Engineer: The target is a tail protein from Gallibacterium: MTKVKTDNQKTVTLTTKIKRGENTITDIVINKPNVFALKGLKLVDVLNVDVDAITKLLPRVTSPALTEMEIKSLDIVDFTELATSVITFFIKPDQLETA

The starting nanobody, numbered sequentially along its chain, is: QVQLVESGGGSVQAGGSLRLSCAASGNIDHVKTMGWFRQAPGKEREGVAALNVLFGFTYYADSVKGRFTVSLDNAKNTVYLQMNSLKPEDTALYYCAATRFFLGPLALRPELYSYWGQGTQVTVSA

In silico complex, binder last:
Amino acid sequence: MTKVKTDNQKTVTLTTKIKRGENTITDIVINKPNVFALKGLKLVDVLNVDVDAITKLLPRVTSPALTEMEIKSLDIVDFTELATSVITFFIKPDQLETA
Amino acid sequence: QVQLVESGGGSVQAGGSLRLSCAASGNIDHVKTMGWFRQAPGKEREGVAALNVLFGFTYYADSVKGRFTVSLDNAKNTVYLQMNSLKPEDTALYYCAATRFFLGPLALRPELYSYWGQGTQVTVSA
């Protein structure tokens, strides 16, 4: 059995910068969610990329912490990149089978 | 770096059935979603059905719900589209596509897919 070393962070570079006053945000660090980060959310909704669930989860796990309004305004490719990156933390490469 | 090969297209009378296959090969470990798309003459390519390859969620266009079923054989790295109760308006070139994204409700958006097959023709006569 091969164990894979897993980082607790992943950096996503946005294709469309986020402006906050005079500053811009281009790089988002996603931290591995703990169980507390899932409070009030259903795991199945997160794994199926429910937009409301992802919009509520990302503020809890991003550095800088994104607001829900910023997430709702993302370019669609950036949204799917962030969602895919956070969901990948729930997967070990050799343990998950598709149904 | 992902190769997709469709098969199973053909001609059938309305009410009939066909089963499309899409064999995936190459660097497929990164593929998260696979889908079926179609394009009729004079129309834009549209999503038909898609599947999350890791968690098994499926997505269907309203026009095919209850008639079409997408499924995966992991052992063969092959995605199927079972098409039942076919109608003349289902006539199109059908494409298999794959992406590295988990897409959820966005799974029928063709602009989010990176790898495409050559297509297989489905013709449904009245």
């Amino acid at each position: 059995m091969t164990k894979v070393k897993t980082d607790n962070q992943k950096t996503v570079t946005l294709t469309t910068k986020i402006k906050r006053g005079e500053n811009t945000i281009t790089d988002i660090v996603i931290n591995k969610p703990n169980v507390f980060a899932l409070k009030g959310l259903k795991l199945v909704d997160v794994l199926n990329v429910d937009v409301d669930a992802i919009t509520k989860l990302l503020p809890r796990v991003t550095s800088p912490a994104l607001t829900e309004m910023e997430i709702k305004s993302l370019d669609i490719v950036d949204f799917t990149e962030l969602a895919t990156s956070v969901i990948t933390f729930f997967i070990k490469p050799d343990q998950l089978e598709t149904a | 770096q992902v190769q997709l090969v469709e098969s199973g297209g053909g001609s059938v009378q309305a009410g009939g059935s066909l089963r499309l296959s899409c064999a995936a090969s190459g660097n497929i470990d990164h593929v998260k979603t696979m889908g079926w798309f179609r394009q009729a003459p004079g129309k834009e390519r549209e999503g038909v059905a898609a599947l999350n390859v890791l968690f098994g969620f499926t997505y269907y266009a309203d026009s095919v719900k209850g008639r079409f079923t997408v499924s995966l054989d992991n052992a063969k790295n092959t995605v199927y589209l079972q098409m039942n109760s076919l109608k003349p308006e289902d006539t199109a070139l059908y494409y298999c596509a794959a992406t590295r994204f988990f897409l959820g409700p966005l799974a029928l958006r063709p602009e989010l897919y990176s790898y495409w097959g050559q297509g297989t023709q489905v013709t449904v006569s009245a």

Analyst: Every structure and outcome here reflects a computational prediction of the interface, not a laboratory measurement.

Engineer: The first step is F101→L in the binder's CDR3, where the phenylalanine rests on target T80 and E81. Is predicted binding weaker or stronger?

Analyst: Much weaker, so the starting design remains the incumbent. Leucine reaches the same two residues, but the pose shifts. The flat ring may help hold the binder in position.

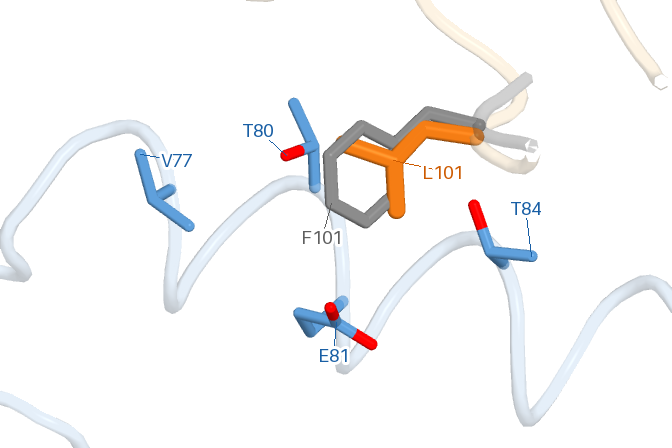
F101→L beside target T80 and E81, with the old side chain gray, the new one orange and target residues blue. Only one of the repeated predictions is pictured each time, with dashes for its possible hydrogen bonds; a bond that most other predictions lack is treated as absent in the text.

Engineer: Binder N52, in CDR2, only grazes target L47. Would you classify N52→S as affinity-enhancing, affinity-reducing or neutral?

Analyst: Strongly affinity-reducing in the prediction, and it is dropped. No reliable pose emerges. So faint a contact doesn't explain the loss, though asparagine may support the loop's shape.

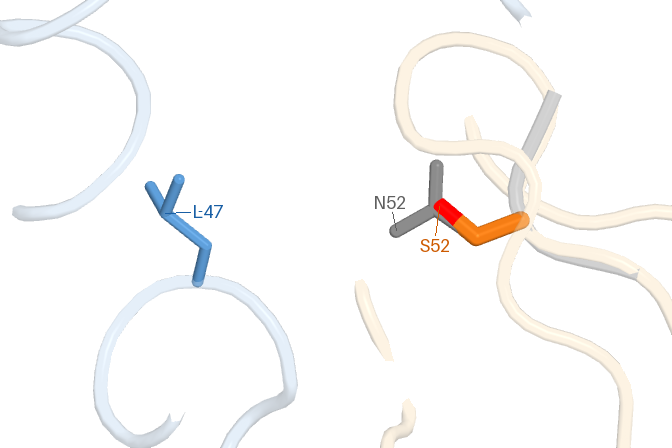
N52→S near target L47, overlaid on the earlier design's pose.

Engineer: Next come H30→D and F55→Y. H30, in CDR1, has no stable contact, while F55, in CDR2, lies against target L47, I87 and I91. What is the binding consequence?

Analyst: Sharply reduced predicted binding, so neither is kept. The binder's placement becomes uncertain. A hydroxyl may be unwelcome among those hydrocarbon side chains, but the added charge at binder position 30 could also contribute.

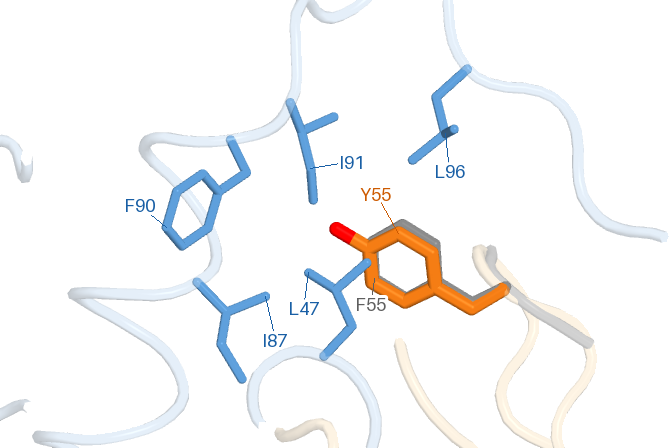
F55→Y among target L47, I87 and I91, overlaid on the earlier design's pose.

Engineer: Is the interaction likely to be reinforced by K32→Y with F101→L? K32, in CDR1, lacks a steady partner, and F101 sits on target T80 and E81.

Analyst: Yes, it is predicted to be reinforced, and both edits enter the incumbent. Y32 covers target T84, T88 and I91, and L101 retains the old contacts. Binder L54 now meets target I91, while binder R100 loses its salt bridge to target E81. Since F101→L alone does badly, the gain points to tyrosine, whose ring probably suits the threonine methyl groups and isoleucine better than a charged lysine does.

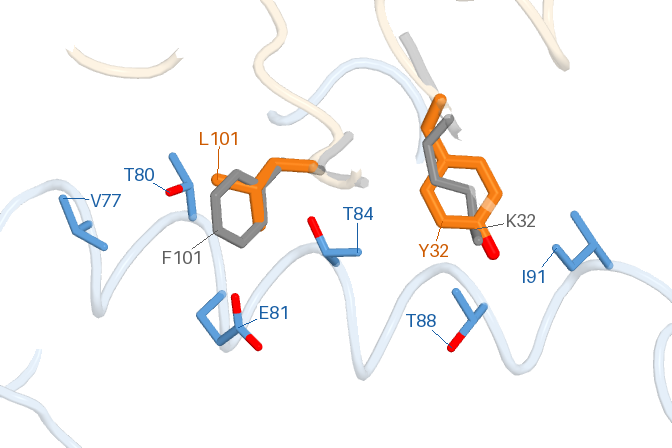
K32→Y and F101→L with target T80, E81, T84, T88 and I91.

Engineer: True or false: relative to the incumbent, F55→S would favor binding. It removes the ring lying on target L47, I87 and I91.

Analyst: False; it is predicted to disfavor binding heavily, so F55 stays. Serine hydrogen-bonds to target N48, and binder D29, H30 and P105 pick up contacts. However, binder F57 loses target L47, and binder Y59 stops packing against target N48. The scattered gains apparently cannot make up for uncovering a hydrophobic patch.

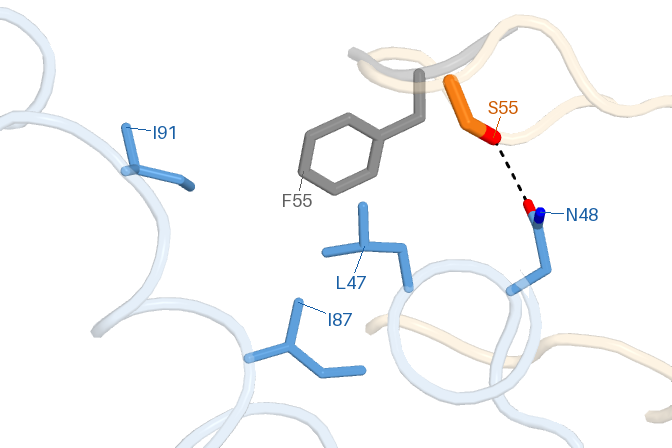
F55→S with target L47, N48, I87 and I91.

Engineer: Now take F57→Y with F102→R. F57 touches target V44, L47 and N48. F102 leans on target T84 and I87, with a backbone hydrogen bond to T84. Weaker or stronger?

Analyst: Far weaker, as modelled, and the pair is discarded. There is no dependable pose. Placing a charge against a largely nonpolar surface is a plausible cause, although this step cannot separate the edits.

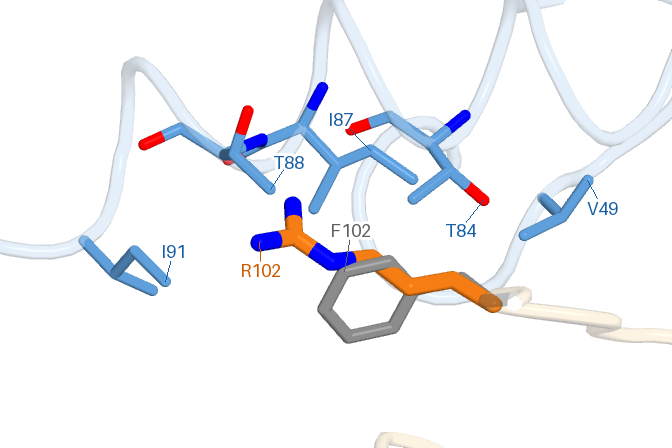
F102→R near target T84, I87 and I91, overlaid on the earlier design's pose.

Engineer: Binder Y59 both rests against target N48 and hydrogen-bonds to it. How would you classify Y59→T?

Analyst: About neutral for predicted affinity, so the incumbent keeps Y59. Threonine makes no lasting contact, which suggests that tyrosine's hydrogen bond adds little, perhaps because water can replace it.

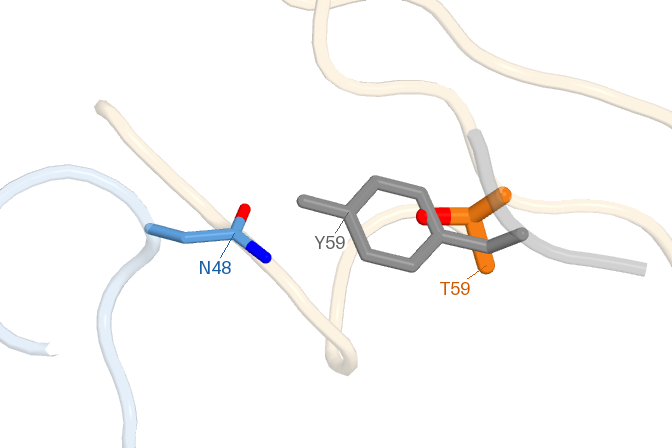
Y59→T beside target N48.

Engineer: Summarise the consequence of L103→Q, which replaces a CDR3 leucine sitting on target T80.

Analyst: Greatly reduced computed binding, and L103 stays. The variant has no well-defined placement. Glutamine is roughly similar in size, so the likely problem is burying a polar amide where leucine offers hydrocarbon.

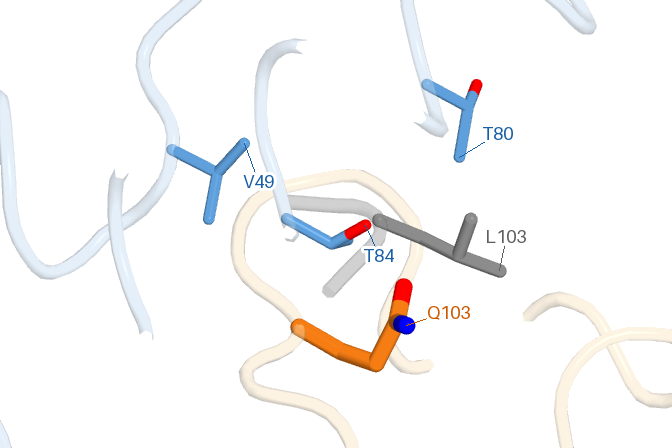
L103→Q with target V49, T80 and T84.

Engineer: Would F55→L with L103→P reinforce the interaction? F55 covers target L47, I87 and I91, and L103 meets target T80.

Analyst: No, the prediction has it badly undermined, and both are rejected. No convincing pose forms. Leucine covers less area than a ring, and proline restricts the backbone, so either could be responsible.

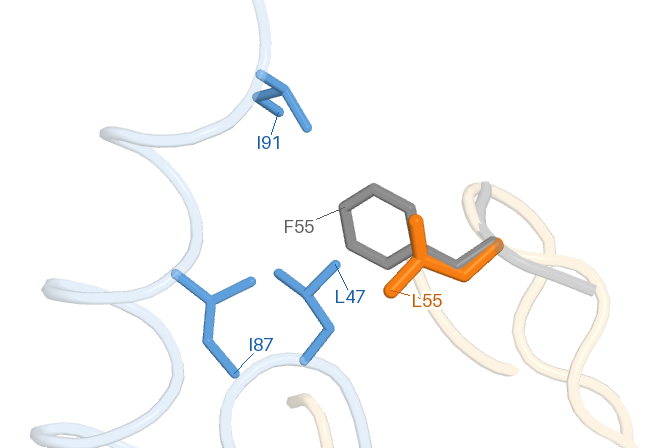
F55→L among target L47, I87 and I91, overlaid on the earlier design's pose.

Engineer: True or false: L101→G with P105→Y would favor binding. L101 contacts target T80 and E81, while P105 just brushes target N48 and V49.

Analyst: False; expected binding falls steeply, and the incumbent stands. Y105 lies against target N48 and D50 and forms a backbone-to-backbone hydrogen bond with N48, but G101 merely skims target T84. Binder Y32, Y59 and L106 lose their packing on target T84, N48 and I76, respectively. Adding a glycine while removing a proline may loosen CDR3 and disturb the wider fit.

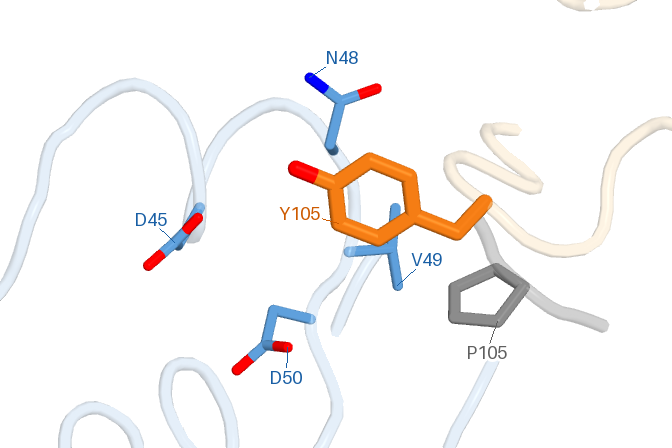
P105→Y with target N48, V49 and D50.

Engineer: Weaker or stronger with R100→G and G104→Q? R100 scarcely reaches target T84, and G104 is in marginal contact with target N48 and V49.

Analyst: Much weaker by prediction, so neither carries forward. The pose is unresolved, and those slight contacts don't account for it. Moving a glycine within CDR3 may change which shapes the loop can adopt.

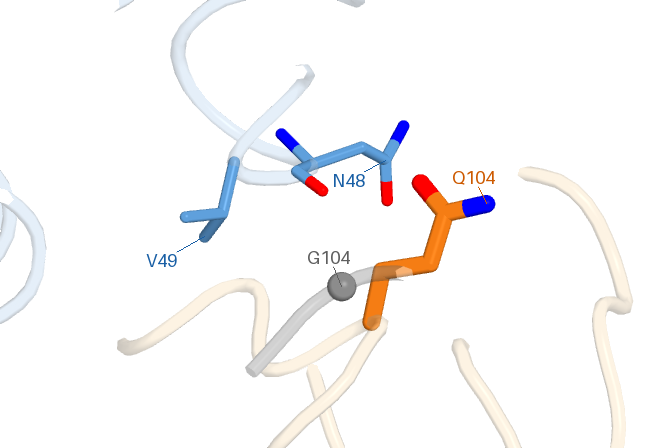
G104→Q beside target N48 and V49.

Engineer: Binder L54, in CDR2, rests on target I91. Which class does L54→I fall into?

Analyst: Affinity-enhancing, as computed, and it joins the incumbent. Isoleucine touches the same target residue, so the contacts leave the gain unexplained. Branching nearer the backbone might give a snugger fit or steady the loop.

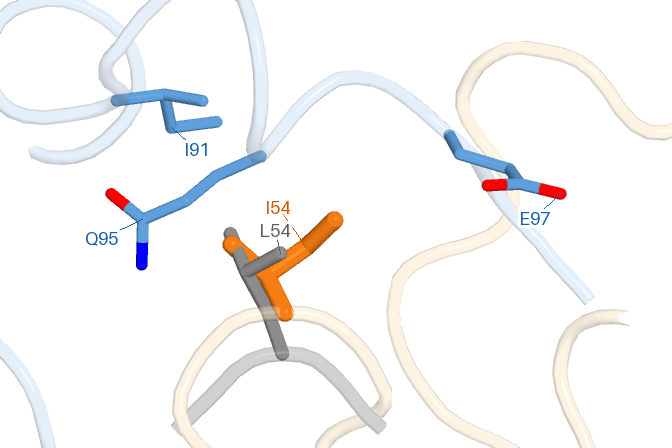
L54→I with target I91, Q95 and E97.

Engineer: In CDR3, L106 contacts target I76. What does L106→F mean for binding?

Analyst: Enhanced binding is predicted, making this the new incumbent. Phenylalanine keeps target I76 and adds V51 and F79, while binder P105 settles onto target V49. The larger ring probably fills a hydrophobic patch that leucine only partly covers.

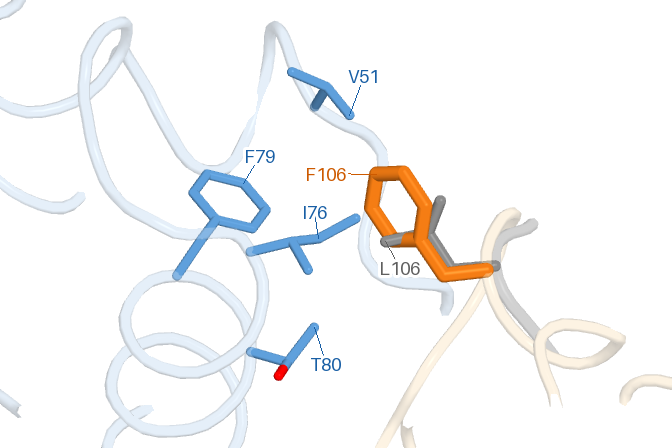
L106→F among target V51, I76, F79 and T80.

Engineer: Binder D29, in CDR1, has no consistent target contact. Is D29→N likely to reinforce the interaction?

Analyst: No, the modelled interaction is left about as is, and D29 stays. Asparagine grazes target E97, and binder L112 meets target V77. Position 29 seems too peripheral for its charge to matter much.

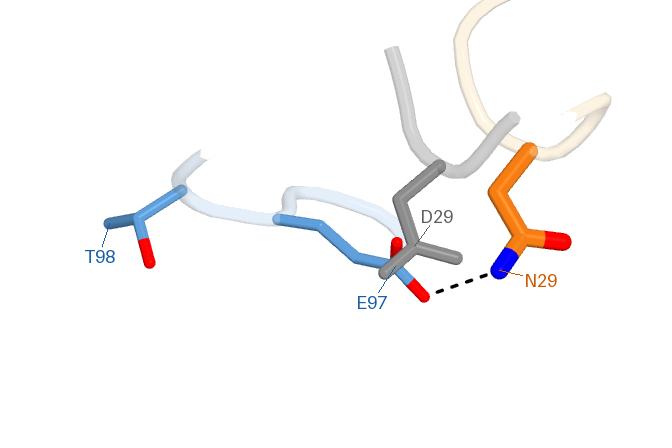
D29→N near target E97 and T98.

Engineer: True or false: F57→Y alone would favor binding. The existing ring lies across target V44, L47 and N48.

Analyst: False; predicted binding is essentially unaffected, so F57 remains. Tyrosine keeps the same partners, apparently with room for its hydroxyl. That casts suspicion on F102→R in the earlier pairing, although the incumbent has since changed.

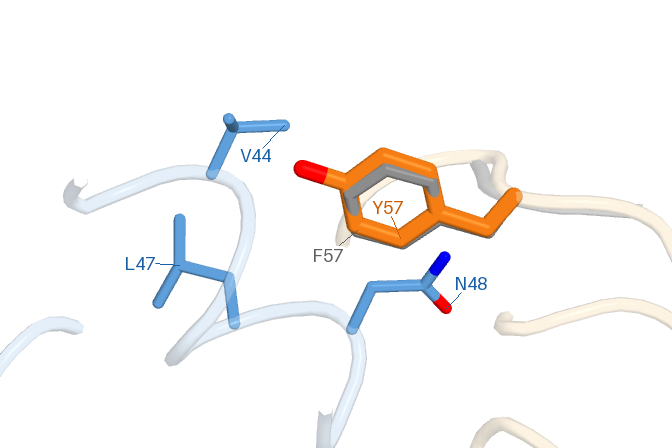
F57→Y with target V44, L47 and N48.

Engineer: Consider Y32→A with G104→F. Y32 spans target T84, T88 and I91, while G104 lightly touches target N48 and V49. Weaker or stronger?

Analyst: Far weaker in the prediction, and both are set aside. The binder cannot be placed reliably. Alanine gives up the ring's packing surface, and phenylalanine may crowd a spot suited to glycine, but their effects aren't separated.

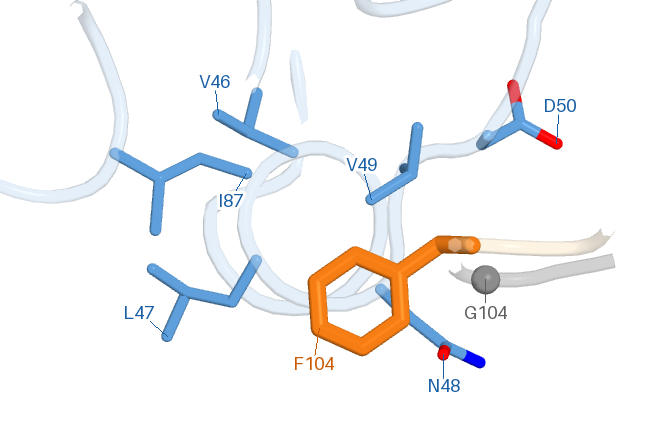
G104→F near target L47, N48 and V49, overlaid on the earlier design's pose.

Engineer: Classify Y32→F with P105→S. Y32 lies on target T84, T88 and I91, and P105 on target V49.

Analyst: Roughly neutral for computed affinity, leaving the incumbent in place. F32 keeps those partners and adds target L96, while S105 only brushes target N48. The ring at binder position 32 seems to matter more than its hydroxyl, though the two edits could offset each other.

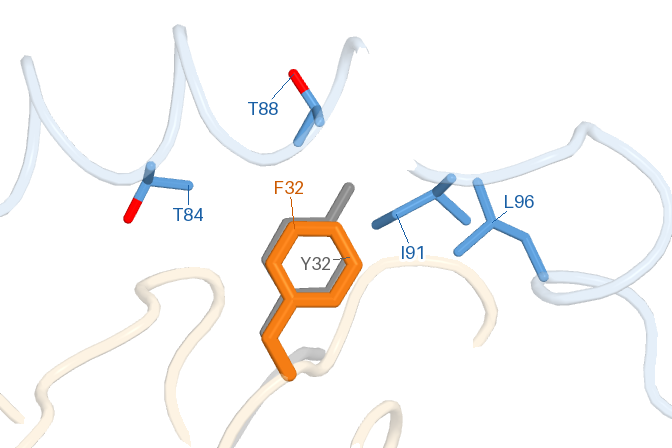
Y32→F with target T84, T88, I91 and L96.

Engineer: Which design comes out best overall?

Analyst: The one carrying K32→Y, L54→I, F101→L and L106→F. It is predicted to bind far better than the start, with a confidently modelled interface. Its sequence is: QVQLVESGGGSVQAGGSLRLSCAASGNIDHVYTMGWFRQAPGKEREGVAALNVIFGFTYYADSVKGRFTVSLDNAKNTVYLQMNSLKPEDTALYYCAATRLFLGPFALRPELYSYWGQGTQVTVSA

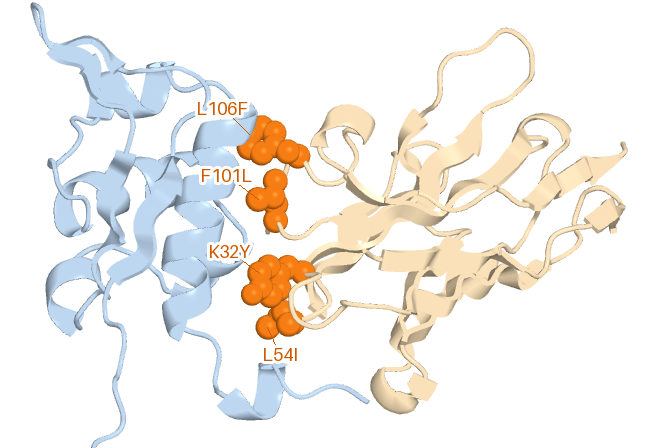
The whole final complex, with the target pale blue, the binder pale orange and side chains that differ from the start as orange spheres.

Engineer: What does this target want from a binder?

Analyst: The predictions favor broad nonpolar coverage of its helices. Around target T84, I87, T88 and I91, that means an aromatic ring at binder position 32, isoleucine at 54 and phenylalanines at 55 and 102. Target V44, L47 and N48 accept either phenylalanine or tyrosine at binder position 57, and target V51, I76 and F79 prefer phenylalanine to leucine at binder position 106. Binder leucines 101 and 103 cover target T80, though L101 fares well only alongside the ring at 32.

Polar side-chain contacts appear less important, since the hydrogen bond from binder Y59 is dispensable and the design improves despite losing the R100 salt bridge. The predictions argue against polar replacements at binder positions 55 and 103, and against serine in place of N52. On the less certain evidence of paired edits, they also discourage a charge at 102, bulk at 104, and new glycines or prolines in CDR3.